# Mutating a minibinder against a Tenacibaculum DUF6933 protein

A phenylalanine sits on a loop of the DUF6933 domain-containing protein from Tenacibaculum, flanked by backbone groups available for hydrogen bonding. This loop and the neighboring helices formed the site for a 77-residue minibinder.

Target sequence: MITLYCSNKLQKYLGFKDNQIEQDKHNSVNSWNGHLFTVNRKKCLFFMNQDTYFSFIVYDIKKPDIKHLDKLFITGFIKELNKLQLITPEQETQLKNRFTKVFLHKSINNRKVIGNINNLIQILDFHKSEFEDMQLYFETETLNKIPLKQLGFMFPFEAIQTKLNQLFTHLQIQK

Starting binder sequence: MRLLFLLLEFILNQLPGDPDDFDPDDEEDIRFAERFIEFVDSDGLDPDDPNLTPEEREVFERYFKIVKAYEKRLAAQ

That phenylalanine is target F153. In the starting model, the binder's first helix lay across target I123, F126 and H127 and reached the loop, while its second helix ran past target F153 and F155.

All effects described here were calculated at the interface of predicted structures, and none was measured. Each trial made one mutation in the template, meaning the best design up to that point.

## Trial 1: F36L

F36L, in the binder's second helix, was predicted to improve binding. The phenylalanine had only grazed target P147, and the leucine made no consistent contact with the target. The contacts do not explain the gain, though a smaller side chain may have let the helix settle more comfortably. L36 was carried forward.

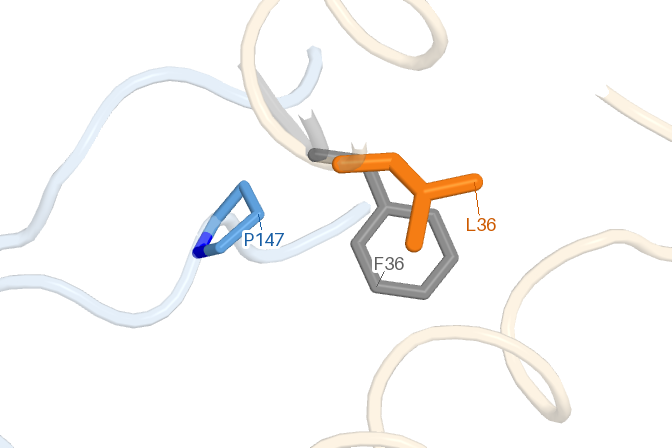
Binder mutation F36L beside target P147, with the old side chain in gray, the new one in orange and target residues in blue. Each close-up shows one of several predicted models, with close polar atoms joined by dashes; some don't hold up in repeat predictions, and the text doesn't count them.

## Trial 2: R35M

The predicted effect of R35M, one position earlier, was strongly negative. The arginine had rested against target P147 and F155, hydrogen-bonded to the backbone of F153 and formed a salt bridge with E158. With methionine, the binder could not be placed reliably. Methionine is long and flexible but has neither a charge nor a side-chain hydrogen-bond donor, so lost polar interactions are a plausible cause. The template kept R35.

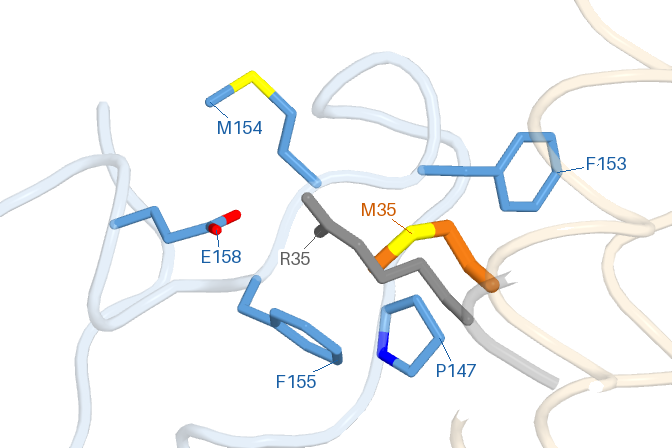
Binder mutation R35M with target P147, F153, F155 and E158.

## Trial 3: E28K

E28K reversed a charge in the second helix and left predicted binding essentially unchanged. The glutamate had leaned on target G152, whereas the lysine only brushed G152 and F153. New contacts elsewhere, from binder L3 to target E139 and binder P16 to target F153, brought no net benefit. Charge seemed to matter little here, and E28 stayed.

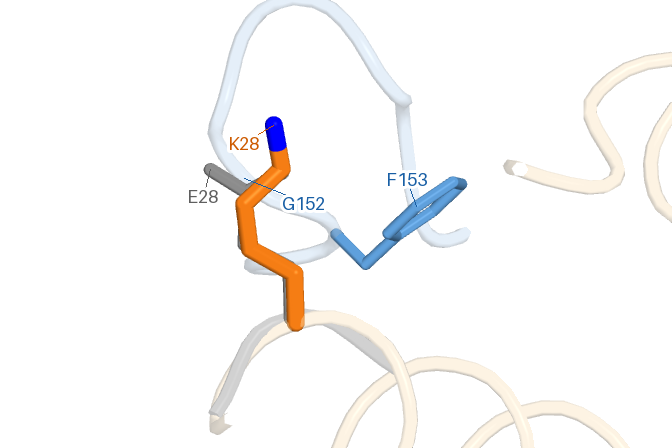
Binder mutation E28K near target G152 and F153.

## Trial 4: F10I

In the first helix, F10I was predicted to impair binding severely. The phenylalanine had nestled among target N119, I123, I146 and L148, bridging a helix and the loop. The mutant had no dependable docked arrangement. Isoleucine is also hydrophobic, but its shorter, branched shape probably could not span the same space. The mutation was dropped.

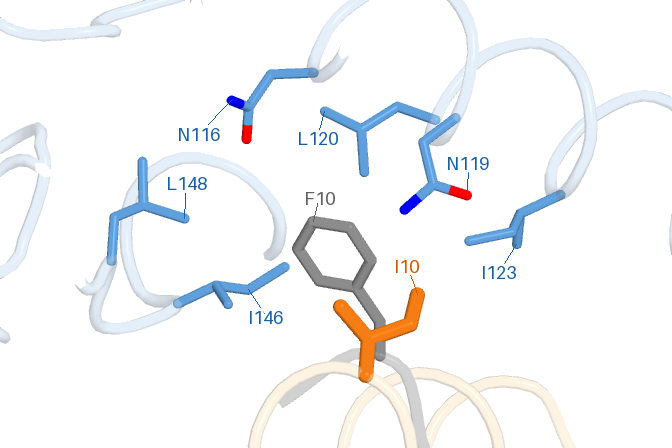
Binder mutation F10I among target N119, L120, I123, I146 and L148.

## Trial 5: L7Q

L7Q, a turn earlier on that helix, had a large negative predicted effect. The leucine had touched target I123. Glutamine instead lay against target I146 and hydrogen-bonded to T142, while binder L3 picked up target F131. The new hydrogen bond probably did not repay the cost of putting a polar amide in hydrophobic surroundings, and the template retained L7.

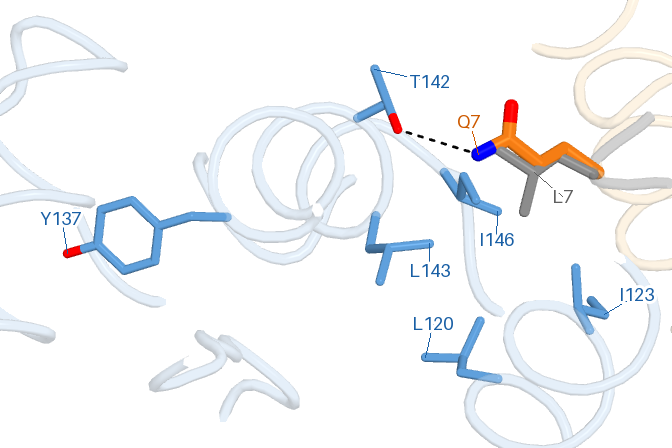
Binder mutation L7Q with target I123, T142, L143 and I146.

## Trial 6: Q14M

Q14M, farther along the first helix, was predicted to impair binding. The glutamine had hydrogen-bonded to the backbone of target P147 and K149 while touching L148 and F153. Methionine contacted P147, L148 and F153 but made no such bonds, which likely accounts for the decline. Elsewhere, binder L3 gained target L124, while binder F10 lost target L148 and binder R31 lost its packing against target F153. The template was unchanged.

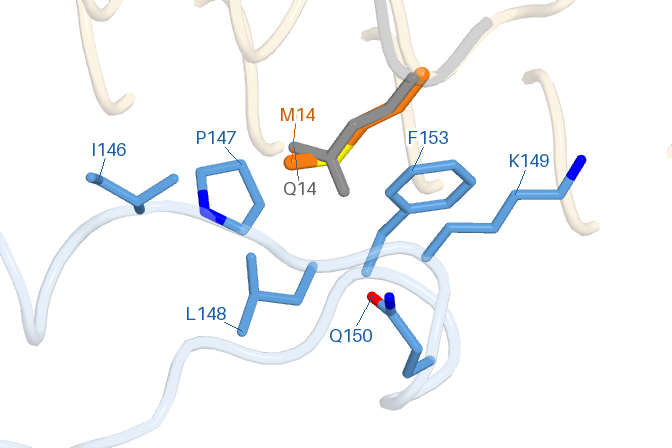
Binder mutation Q14M beside target P147, L148, K149 and F153.

## Trial 7: Q14V

For Q14V, the predicted effect was strongly negative. Where glutamine had bonded to the target loop, valine left the binder's position uncertain. Valine lacks both the amide of glutamine and the reach of methionine, which suggests that length preserved some packing and the amide supplied the anchoring. Q14 remained.

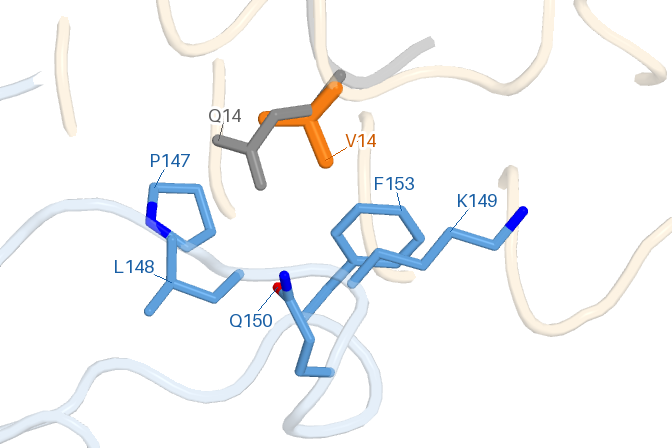
Binder mutation Q14V beside target P147, L148, K149 and F153.

## Trial 8: M1R

At the binder's N-terminus, M1R was predicted to impair binding. The backbone of M1 had hydrogen-bonded to target H127. The arginine lost that bond and only skimmed target E130, while binder R2 came into contact with H127. Since arginine offers the same backbone groups, the mutation probably shifted the end of the chain. It was not kept.

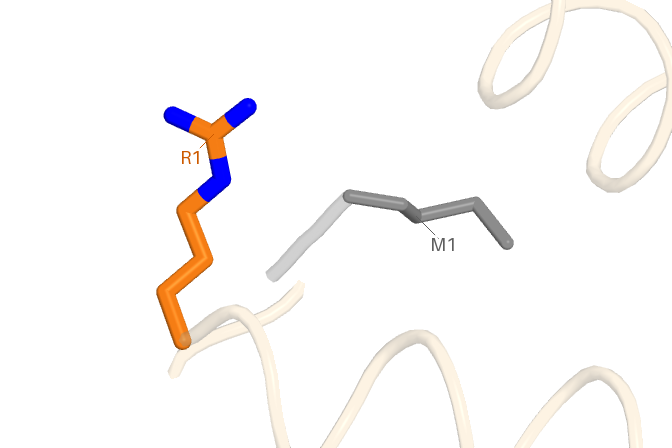
Binder mutation M1R, with the old binder laid onto the new pose and no target residue near enough to draw.

## Trial 9: F39N

A large negative effect was predicted for F39N, in the second helix. The phenylalanine had made only glancing contact with target T142 in the template, yet asparagine yielded no trustworthy complex. So light a contact does not explain the loss, although the ring may have supported the binder's own helix packing. F39 stayed.

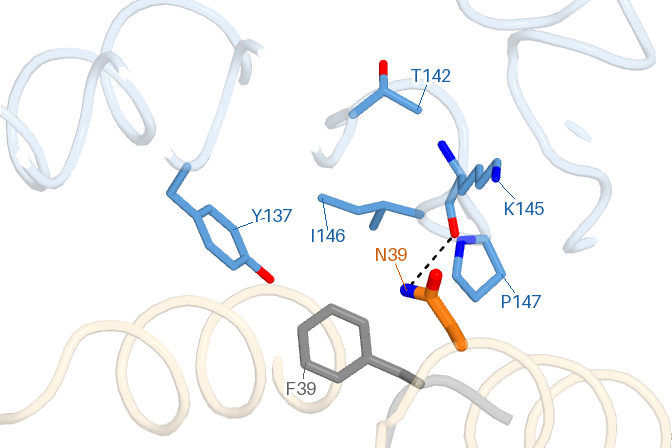
Binder mutation F39N near target T142, K145 and I146.

## Trial 10: R35N

R35N, in the second helix, was predicted to improve binding. Like arginine, asparagine sat against target P147 and F155 and hydrogen-bonded to the backbone of F153, but it had no salt bridge to E158. Read alongside R35M, this suggests that the backbone bond mattered more than the charge. A shorter side chain may also give up less freedom in making that bond. N35 joined L36 in the template.

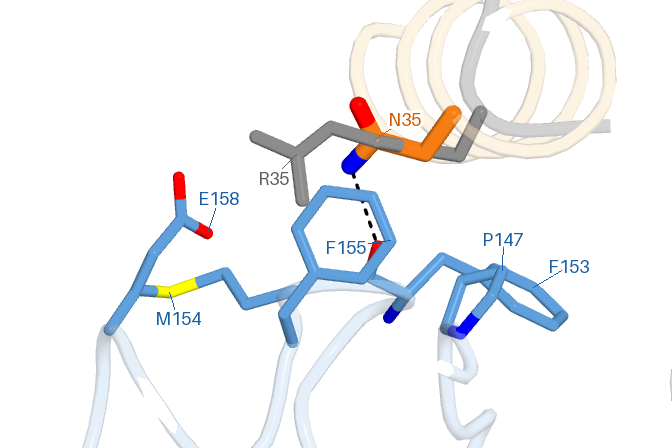
Binder mutation R35N with target P147, F153, F155 and E158.

## Trial 11: F32W

F32W enlarged an aromatic residue in the second helix, and its predicted effect was sharply negative. Both rings rested on target F153, so the contacts offer no explanation. The bulkier indole may have fitted poorly among its neighbors. The template kept F32.

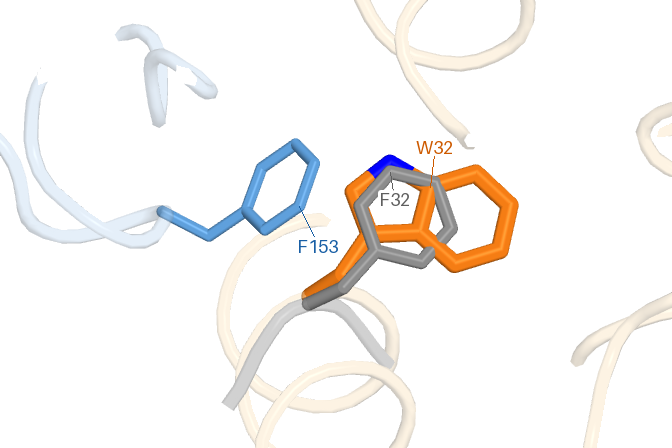
Binder mutation F32W next to target F153.

## Trial 12: F39L

F39L was predicted to impair binding greatly. In the current template, this second-helix phenylalanine lay against target T142 and I146, but with leucine no reliable binding mode emerged. Since both leucine and asparagine fared badly, the position appeared to need the ring's size or shape, beyond simple hydrophobicity. The mutation was discarded.

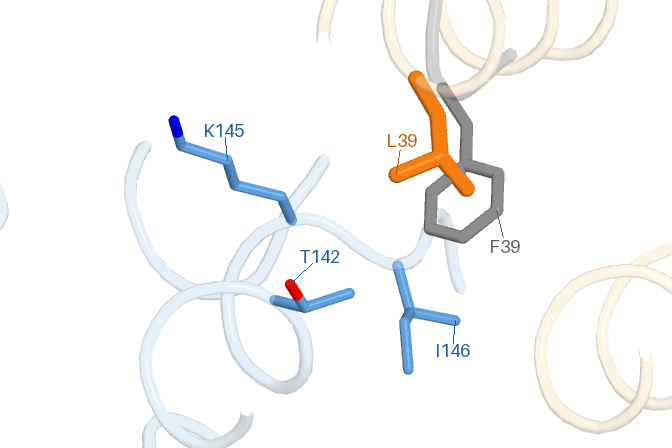
Binder mutation F39L near target T142, K145 and I146.

## Trial 13: N35D

The predicted effect of N35D was strongly negative. Asparagine had touched target P147 and F155 and bonded to the F153 backbone, whereas the aspartate mutant could not be docked with confidence. Aspartate has nearly the same shape but, like methionine, cannot donate a side-chain hydrogen bond to a backbone carbonyl. That is a likely cause, perhaps compounded by repulsion from target E158. N35 was retained.

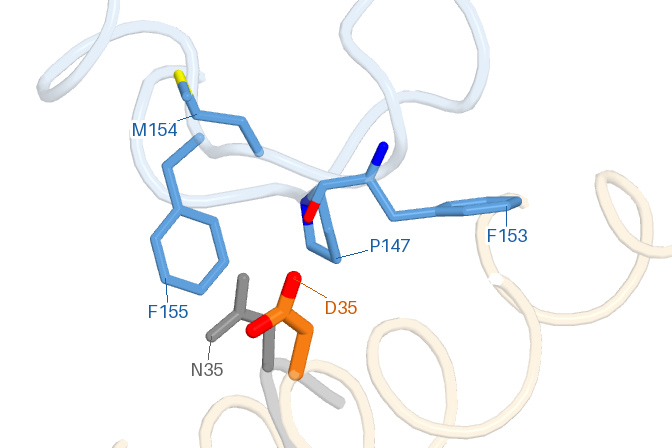
Binder mutation N35D with target P147, F153, M154 and F155.

## Trial 14: I11L

I11L swapped isomers in the first helix and was predicted to impair binding severely. The isoleucine had fitted against target I146 and P147, while leucine left the complex poorly defined. The two differ in where they branch, so this spot seemed sensitive to exact shape. I11 stayed.

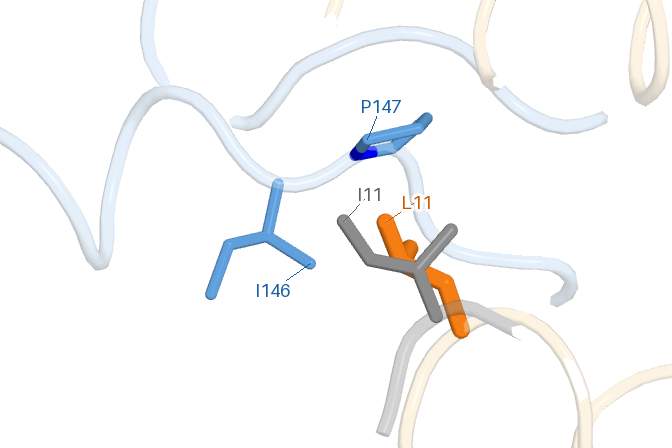
Binder mutation I11L against target I146 and P147.

## Trial 15: D43N

D43N, late in the second helix, had a positive predicted effect. Aspartate and asparagine each made only faint contact with target T142, leaving the gain unexplained by contacts. Removing a negative charge at the rim may have eased the electrostatics or the cost of shedding water. N43 entered the template.

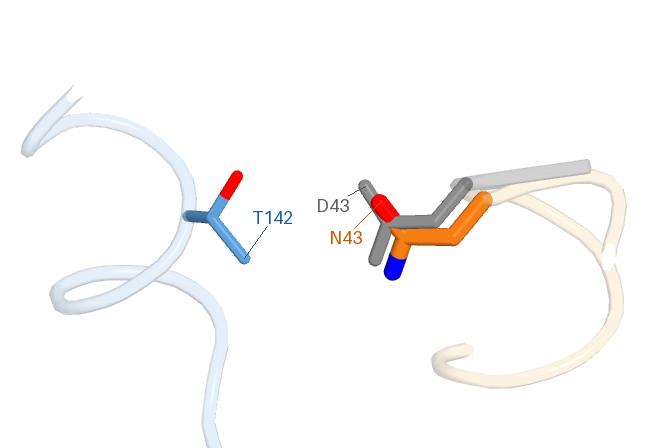
Binder mutation D43N near target T142.

## The resulting design

The best design carried F36L, R35N and D43N. It was predicted to bind far better than the starting binder, and its interface was modelled with confidence.

Final binder sequence: MRLLFLLLEFILNQLPGDPDDFDPDDEEDIRFAENLIEFVDSNGLDPDDPNLTPEEREVFERYFKIVKAYEKRLAAQ

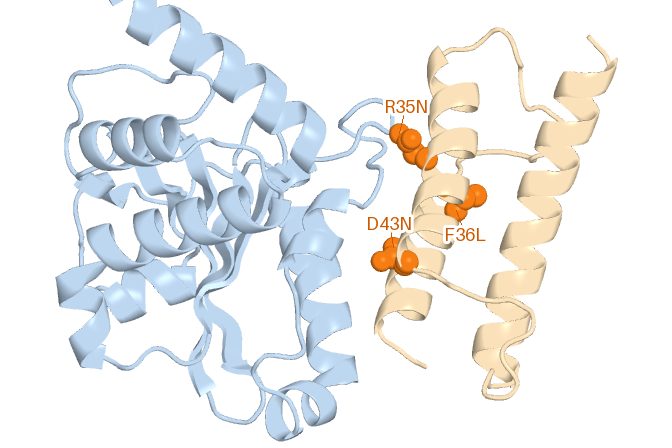
The final complex, with the target in pale blue, the binder in pale orange and the side chains from F36L, R35N and D43N as orange spheres.

## What the predictions favor against this target

On the binder's first helix, the predictions favor a closely fitted hydrophobic face. L7, F10 and I11 covered the target surface formed by I123, I146, P147 and L148, with the untested L3 and L6 extending the face toward target H127. Methionine was preferred to arginine at position 1.

Along the target loop, they favor side chains that hydrogen-bond to the backbone: glutamine at binder position 14 for target P147 and K149, and asparagine at 35 for target F153. The salt bridge to target E158 was dispensable. Phenylalanine was preferred at binder positions 32 and 39, although F39 was not among the final contacts and may act indirectly. At the margins, leucine at 36 and asparagine at 43 helped, while position 28 accepted either charge tried.

The predictions argue against a polar residue at binder position 7, side chains without a hydrogen-bond donor at 14 or 35, and even conservative-looking changes of shape at 10, 11, 32 and 39.